Designing a nanobody against a TlpA family disulfide reductase

The target is a TlpA family protein disulfide reductase from Alphaproteobacteria, possibly one domain of it. The binder is a 126-residue nanobody.

Target sequence: MRFLTLAVLSLSLLITFDAQAKDFNSLKDSIRSYRNLSNKPMAPDVTFENVKGETVTLADFKGKTVLLNLWATWCPPCVKEMPDLNELARDFKDKNFVVLVIATGRQGRETPDGFLQKRGLTDVVSYLDPKQKLLKVMEISSLPVSFIIAPDGTLQGGVIGITEWTAPKAKAALEKVLAE

Starting nanobody: QVQLQESGGGLVAAGGSLRLSCAASGNKIRFSVMGWYRQAPGKERELVASIWKVGLANYADSVKGRFTISRDNAKNTVYLAMASLKPEDTAVYYCAALSAGTVRSTGDWDVPYDYWGQGTQVTVSS

Predicted structure:
């Protein structure tokens, strides 16, 4: 009977301190073109490649907030957005936050990471999805596209096209949500 | 052969509500984006709302907070719930869809739609 009393108190404390979900829906108020996903589906369970050619999945990033960006070197608006994504990755690296840029499809003669390094964009490292598996499973026909993925692996919202990720209002909103 | 069929238009008093529907007929076409556009007499066609299969939705500023777009992927159907209607919402409303497949560099929410419906008239009386 004394062990049951301690177990009940421990369960009550666990219920009392259950983690609050971050309010990613608030990002729409501060990040231009950002839109919420109401159903918050699990991120796709497909493979892509790191710079070494090793197989990875979005599940490998669980426990962190992820800004997923799908891009290509032949995509002018994607390239225009990369300095913002690089700055965000640098400024938020210690905030349990990952800027995950994935080059989708064929890129021509430069590797995507080599393309970024030539432009001084060294705080992001591009992953590869040569078969476009992420775009195909989500049935997205536009680049760039970005998603916020919660630490539990659920898609929270996103942007079709570009936005100013480092606008002061956008950075402040991200900082607030990440601190929650 | 894909055909888009709008329904649900009509005459409504200002402050009223309507729900537009657009069903896609045609075998085995999947759409990455479905949307609603409108055209008032003497004006250019403008975006009202669009929705991606993944569930991301975009709205024109003039309708934000009053209109809600949704889609039923199993039925290849898109809906527009219109509330707090104003006389300036009077227009022919067109359904549009972009087939899945070819990836494009667009840079924003506006995409080159492959298919358009014939339109349904919405008239809001003052």
């Amino acid at each position: 009977m004394r062990f049951l009393t301690l177990a009940v108190l421990s369960l009550s404390l666990l219920i009392t301190f259950d983690a609050q979900a971050k309010d990613f829906n608030s990002l729409k108020d501060s990040i231009r073109s950002y839109r919420n996903l109401s159903n918050k589906p699990m991120a796709p369970d497909v493979t892509f490649e790191n710079v070494k050619g090793e197989t990875v999945t979005l599940a490998d990033f669980k426990g962190k907030t992820v800004l997923l960006n799908l891009w290509a070197t032949w995509c002018p608006p994607c390239v225009k957005e990369m300095p913002d994504l690089n700055e965000l990755a640098r400024d938020f690296k210690d905030k349990n936050f990952v800027v995950l840029v994935i080059a989708t499809g064929r890129q021509g003669r430069e590797t995507p990471d080599g393309f970024l390094q030539k432009r001084g964009l060294t705080d992001v490292v591009s992953y590869l999805d040569p078969k476009q598996k992420l775009l195909k499973v989500m049935e997205i026909s536009s680049l760039p596209v970005s998603f916020i993925i919660a630490p539990d692996g659920t898609l929270q919202g996103g942007v079709i096209g570009i936005t100013e990720w480092t606008a002061p209002k956008a950075k402040a909103a991200l900082e607030k949500v990440l601190a929650e | 052969q894909v055909q888009l069929q709008e329904s649900g238009g009509g005459l409504v008093a200002a402050g009223g509500s309507l729900r537009l529907s657009c069903a896609a007929s045609g075998n085995k076409i999947r759409f990455s984006v479905m949307g609603w556009y409108r055209q008032a007499p003497g004006k250019e066609r403008e975006l009202v709302a669009s929705i991606w299969k993944v569930g991301l939705a975009n709205y024109a500023d003039s309708v934000k907070g009053r209109f809600t777009i949704s889609r039923d992927n199993a039925k290849n159907t898109v809906y527009l719930a219109m509330a707090s209607l104003k006389p300036e919402d009077t227009a022919v409303y067109y359904c549009a869809a972009l087939s899945a497949g070819t990836v494009r560099s667009t840079g924003d929410w506006d995409v080159p739609y492959d298919y358009w419906g014939q339109g349904t008239q919405v008239t809001v009386s003052s």

The site includes the target's loop from Glu139 to Pro144, the segment from Gly157 to Ile162, and patches around Arg35 and Trp74. Numbering runs sequentially along each chain, not by an antibody scheme. Every structure and binding effect here comes from prediction, not laboratory measurement. Each trial mutates the parent, the best design so far. Numbered residues below are the nanobody's unless marked as the target's.

1. Q: Do L98R and T106V help or hurt predicted binding? A: Neither, so the parent stays. In CDR3, Leu98 only grazes target Ser141, whereas arginine hydrogen-bonds to its side chain and backbone. Val106, like threonine, rests against target Ser142 and shares a backbone hydrogen bond with target Leu143. The added bonds bring no evident gain.

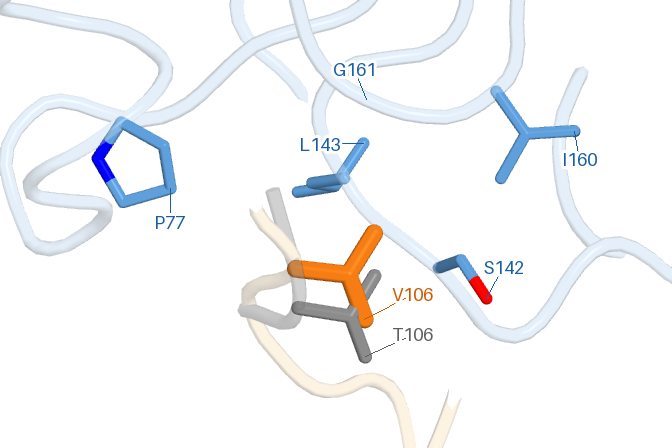
T106V near target Ser142 and Leu143, with the old side chain gray, the new one orange and target residues blue. Dashes in these pictures mark polar contacts in a single prediction; the description keeps to bonds found in a majority of the models.

2. Q: Is predicted binding better after L98R, A100V, V103I and T106V? A: Better, yes, and this becomes the parent. Arg98 again bonds to target Ser141, and Val106 keeps its contacts. Val100 reaches target Glu139, which alanine only brushed. Ile103 keeps valine's contacts with target Leu135 and Leu143 and adds target Trp74, Ser141 and Ser142. Since L98R and T106V were neutral together, fuller packing at 100 and 103 is the likely contribution.

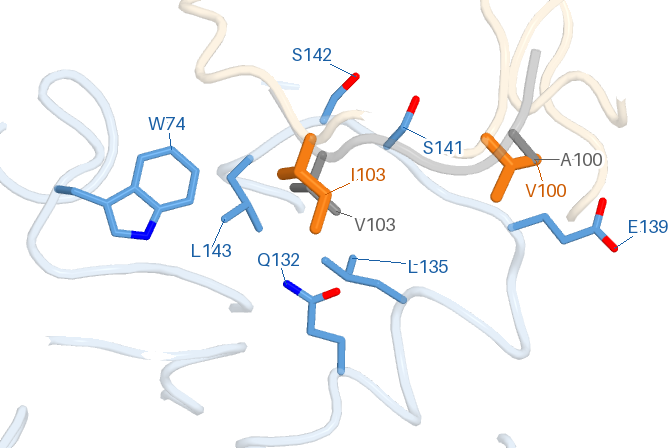
V103I and A100V near target Trp74, Leu135, Glu139 and Leu143.

3. Q: Relative to the parent, is the S32H, V106N, G107V, W109I variant a tighter or looser predicted binder? A: Far looser, with no reliable pose. In the parent, Ser32 of CDR1 hydrogen-bonds to target Ser141, Val106 and Gly107 make backbone bonds, and Trp109 lies on target Arg35, Val159 and Ile160. Losing that broad ring may matter, but no mutation is isolated.

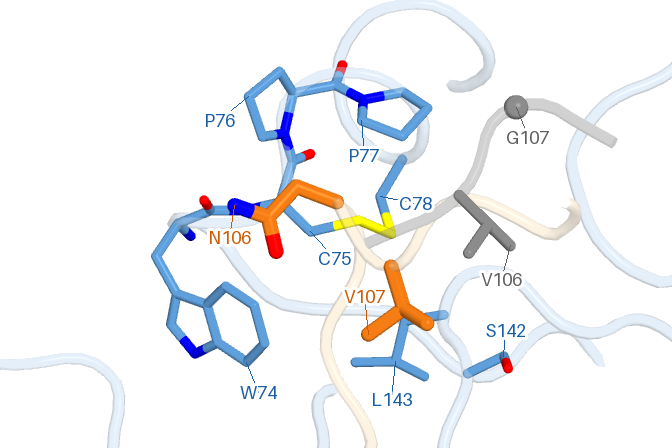
V106N and G107V laid onto the parent's pose, near target Pro77, Ser142 and Leu143.

4. Q: Might V100A and D108S make this a weaker predicted binder? A: Not weaker, just equivalent, and the parent stays. Ala100 gives up the packing against target Glu139, while position 108 only skims target Ile160 and Gly161 either way. Valine at 100 appears dispensable here.

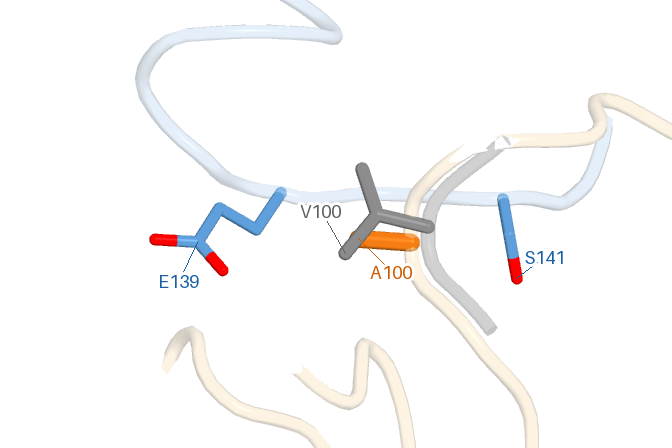
V100A near target Glu139 and Ser141.

5. Q: What affinity change is expected from I103K, R104P, V106L and D108S? A: A large decrease. Lys103 abandons isoleucine's mostly nonpolar patch, a poor setting for a charge. Pro104, lacking an amide hydrogen, packs against the target but loses arginine's backbone bonds to target Ser141 and Leu143, which pass to Ser105. Leu106 moves to target Cys75 and Pro77, and Ser108 stays peripheral. CDR3 seems to slip out of register.

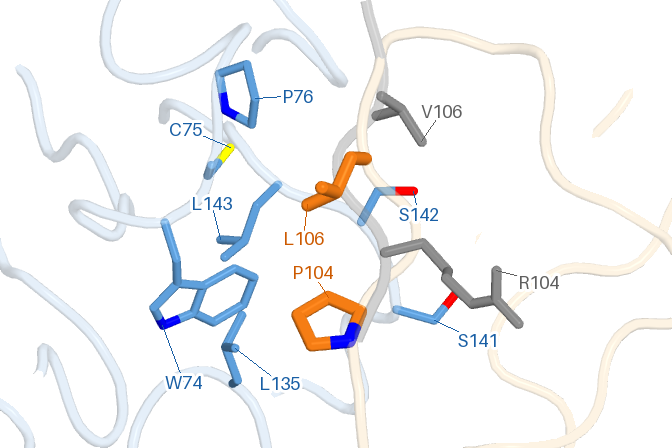
V106L and R104P near target Trp74, Cys75, Ser141 and Leu143.

6. Q: Do N58R, I103L, R104P and S105A help or hurt predicted binding? A: They hurt badly, and the pose shifts. In CDR2, Arg58 loses asparagine's hydrogen bond to target Arg35. Leu103 relocates to that arginine, Pro104 to target Ile140, Phe147 and Ile160, and Ala105 to target Met138 and Glu139. Proline again may disrupt the backbone pairing.

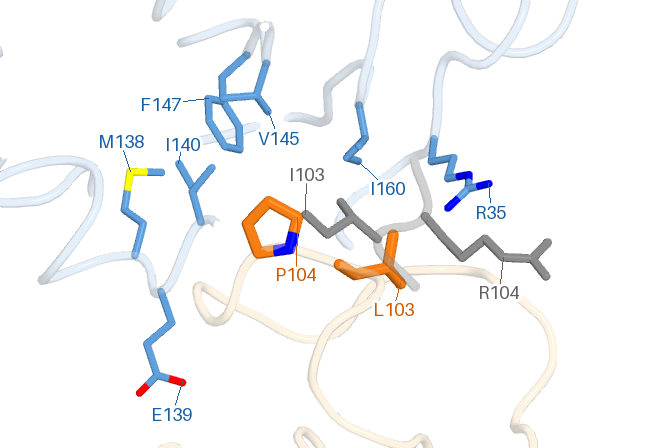
I103L and R104P, with the old binder laid onto the new pose, near target Arg35, Phe147 and Ile160.

7. Q: Is predicted binding better after S32H, T102I, S105D and V106T? A: No, it is much worse, and no dependable pose emerges. Threonine at 106 was tolerated earlier, and Thr102 makes little contact. Suspicion falls on histidine crowding Ser32's place beside target Ser141, or aspartate bringing charge against target Cys75 and Pro77.

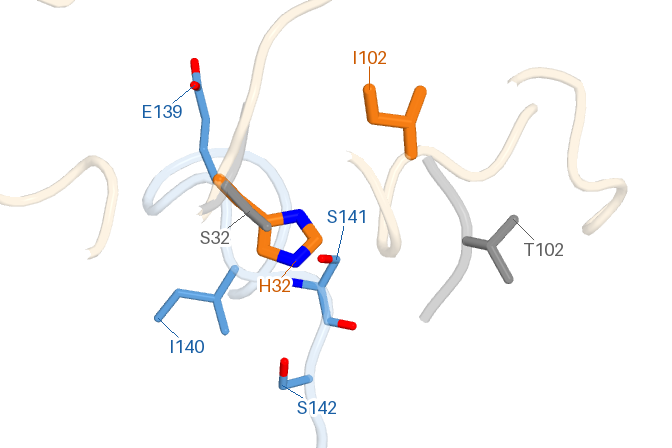
S32H and T102I laid onto the parent's pose, near target Glu139 and Ser141.

8. Q: Is the T102P, I103V, V106L, V111I variant predicted to bind more tightly or loosely than the parent? A: Much more loosely. Pro102 stays marginal, Val103 keeps most of its contacts, Leu106 adds packing on target Leu143 and Ile160, and Ile111 loses a faint contact. Both Ser32 and Arg98 lose their hydrogen bonds to target Ser141, suggesting that proline or the extra bulk distorts the loop.

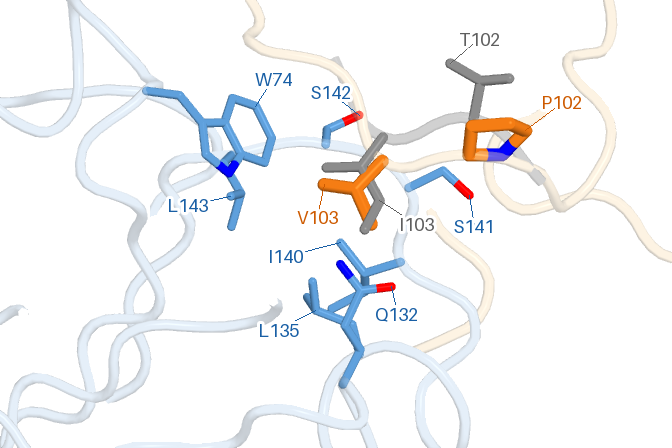
I103V and T102P near target Trp74, Leu135 and Ser141.

9. Q: Might V100E, I103F, R104V and W109F weaken predicted binding? A: Yes, greatly, leaving no trustworthy pose. Glu100 would put like charge beside target Glu139, and Phe103 might overfill isoleucine's niche. Val104 alters a backbone-pairing position, and Phe109 lacks the ring NH that can bond to the backbone of target Ser33. Any of these could contribute.

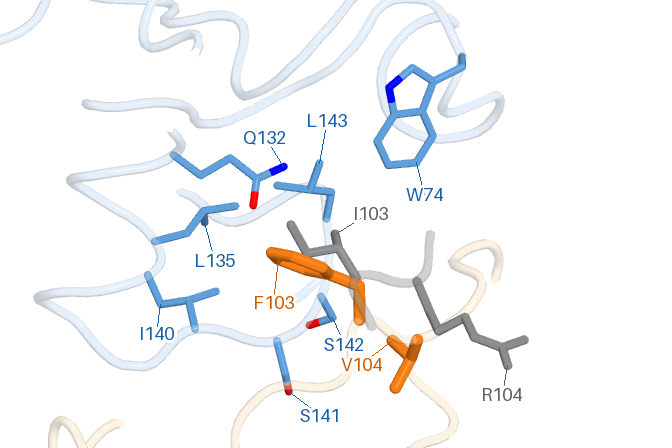
I103F and R104V near target Trp74, Leu135 and Leu143.

10. Q: What affinity change is expected from N58Q, T102H, G107V and D108G? A: A decrease. The longer Gln58 loses the hydrogen bond to target Arg35, a plausible cost. Val107 keeps the backbone bond to target Ile162 and adds packing there. His102 and Gly108 stay at the fringe, like the residues they replace.

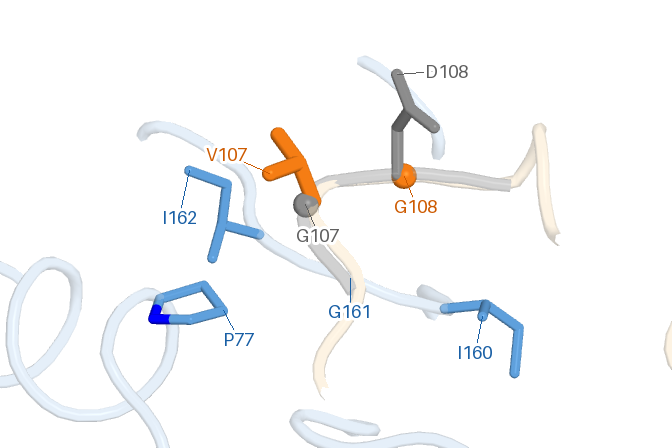
G107V and D108G near target Ile160, Gly161 and Ile162.

11. Q: Do R30K, W52Y, R104P and W109Y help or hurt predicted binding? A: They hurt, and the pose moves. Lys30 loses arginine's salt bridge to target Glu139, while Tyr52 gains hydrogen bonds to target Ser141 and Ser142. Pro104 trades its backbone pairing for packing and a bond to target Gln132. Tyr109 leaves target Arg35 and Ile160 for the patch around target Trp74. The new contacts apparently fail to repay the lost ones.

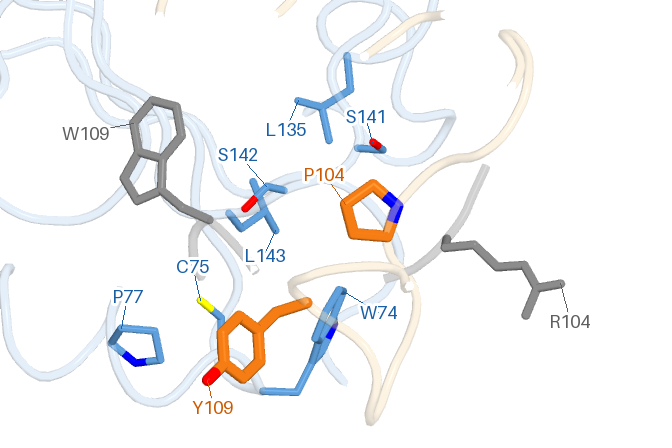
W109Y and R104P, with the old binder laid onto the new pose, near target Trp74, Pro77 and Leu143.

12. Q: Is predicted binding better after S32D, L56Y, A57Y and S99V? A: No, far worse, with no credible pose. The parent's Leu56 nestles among target Leu37, Phe147 and Ile160, where tyrosine may not fit. Ser32 and the backbone of Ser99 both bond to target Ser141, while Ala57 hardly reaches the target. The cause cannot be singled out.

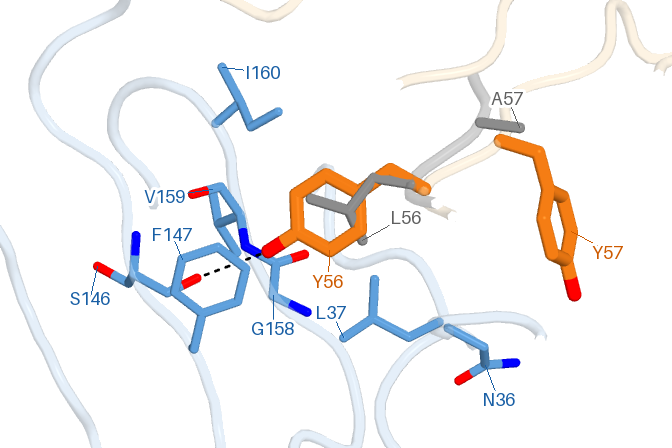
L56Y and A57Y near target Leu37, Phe147 and Ile160.

13. Q: Against the parent, is the I103V, G107N variant a tighter or looser predicted binder? A: Neither, and the parent stays. Val103 touches the same target residues as isoleucine, and Asn107 preserves the backbone bond to target Ile162. Either branched side chain seems adequate at 103, and 107 need not be glycine.

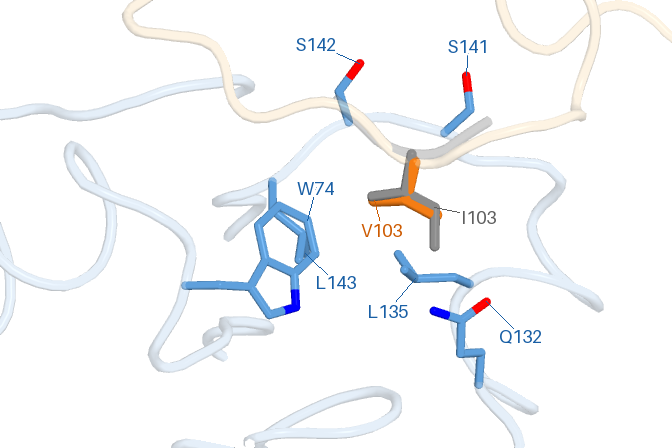
I103V near target Trp74, Leu135 and Leu143.

14. Q: Might G55K, N58Y, S99A and R104K make this a weaker predicted binder? A: Yes, much weaker, without a reliable pose. Tyr58 replaces the asparagine bonded to target Arg35, and Lys55 adds bulk and charge near target Leu37. Positions 99 and 104 bond through backbone atoms that alanine and lysine retain, so the CDR2 mutations are the likelier suspects.

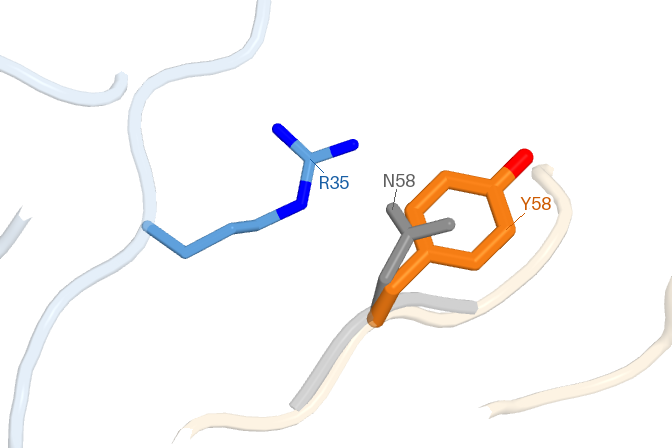
N58Y laid onto the parent's pose, near target Arg35.

15. Q: What affinity change is expected from W52F and K53S? A: An increase, and this becomes the parent. In CDR2, Phe52 packs against target Ile160 as tryptophan did. Ser53 replaces lysine's salt bridge to target Glu139 with a hydrogen bond. Smaller side chains may fit more easily, though the contacts do not show which mutation helps.

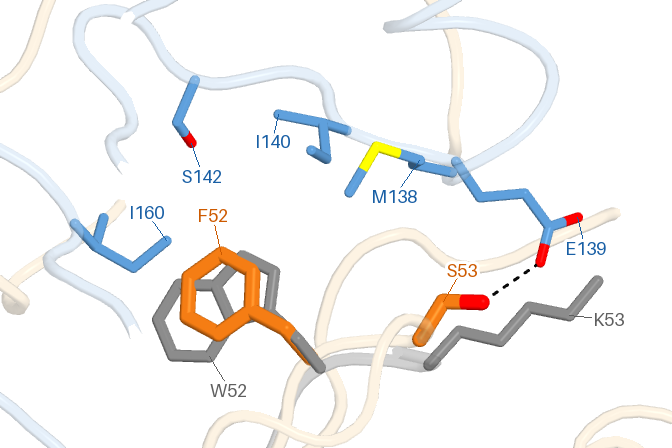
K53S and W52F near target Glu139 and Ile160.

16. Q: Do F31H, S32W, V54Y and S105T help or hurt predicted binding? A: They hurt severely, and no convincing pose remains. Phe31 has no lasting contact, and Thr105 is a modest enlargement beside target Cys75 and Pro77. Large rings replacing Ser32, by target Ser141, and Val54, against target Phe147, may cause crowding.

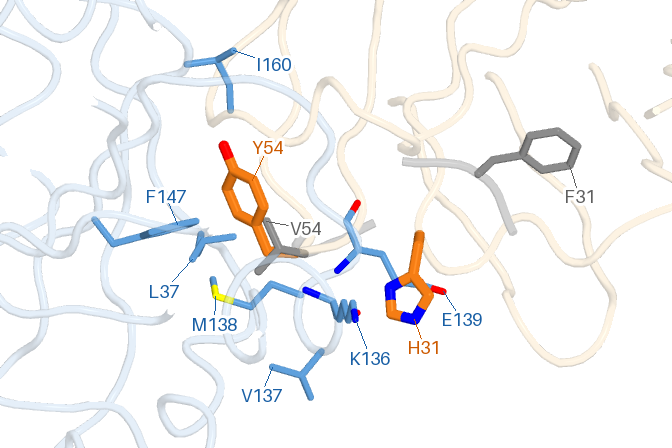
V54Y and F31H laid onto the parent's pose, near target Met138, Glu139 and Phe147.

17. Q: Is predicted binding better after A57I, S99P, S105A and G107T? A: Better, yes, and this becomes the parent. Ile57 and Pro99 remain marginal contacts. Ala105 keeps serine's packing against target Cys75 and Pro77 without the hydroxyl, while Thr107 retains the backbone bond to target Ile162 and also reaches target Pro77. Better nonpolar fit, or stiffening of CDR3 by proline, could explain the gain.

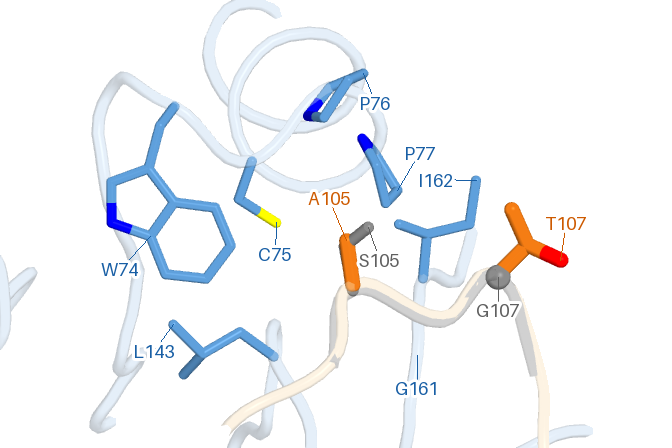
S105A and G107T near target Cys75, Pro77 and Ile162.

18. Q: Is the F52R, R98A, P99H, D108L variant predicted to bind more tightly or loosely than the parent? A: Far more loosely, with no dependable pose. Arg52 would put charge where phenylalanine meets target Ile160, and Ala98 cannot make arginine's hydrogen bond to target Ser141. His99 and Leu108 alter fringe positions. The individual costs are unresolved.

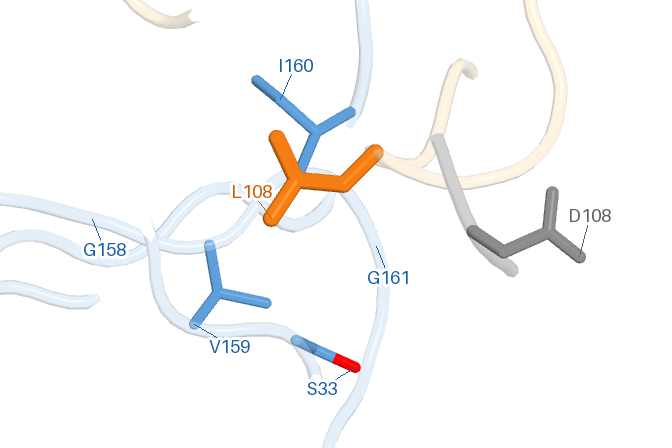
D108L laid onto the parent's pose, near target Ile160 and Gly161.

The best design is that of trial 17, carrying the mutations of trials 2, 15 and 17. It is predicted to bind far better than the start, with a confidently modelled interface.

Final nanobody: QVQLQESGGGLVAAGGSLRLSCAASGNKIRFSVMGWYRQAPGKERELVASIFSVGLINYADSVKGRFTISRDNAKNTVYLAMASLKPEDTAVYYCAARPVGTIRAVTDWDVPYDYWGQGTQVTVSS

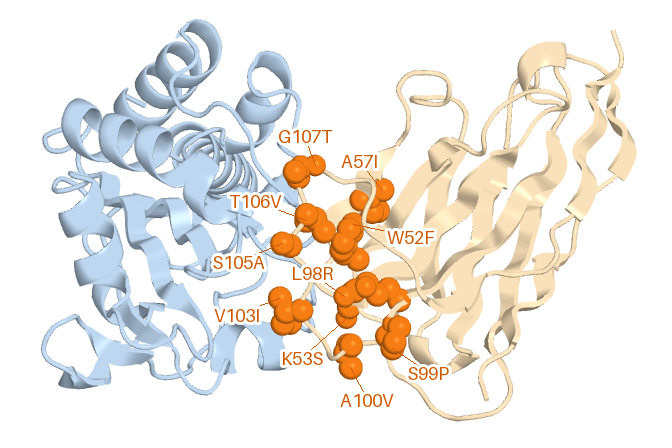
The final complex, with the target pale blue, the binder pale orange and side chains that differ from the start as orange spheres.

The predictions favor a CDR3 whose backbone pairs with target Ser141, Leu143 and Ile162 through positions 104, 106 and 107. Its preferred side chains are isoleucine or valine at 103 against target Leu135 and Leu143, compact Ala105 and Thr107 against target Pro77, and Trp109 across target Arg35 and Ile160. In CDR2, the favored design covers target Phe147 and Ile160 with nonpolar Phe52, Val54 and Leu56. Its polar contacts join Arg30 and Ser53 to target Glu139, Ser32 and Arg98 to target Ser141, and Asn58 to target Arg35.

The predictions disfavor proline at 104, leucine at 106, replacement of Ser32, Asn58 or Trp109, and new charge against the nonpolar patches. Those warnings are inferences, since each such mutation came with others.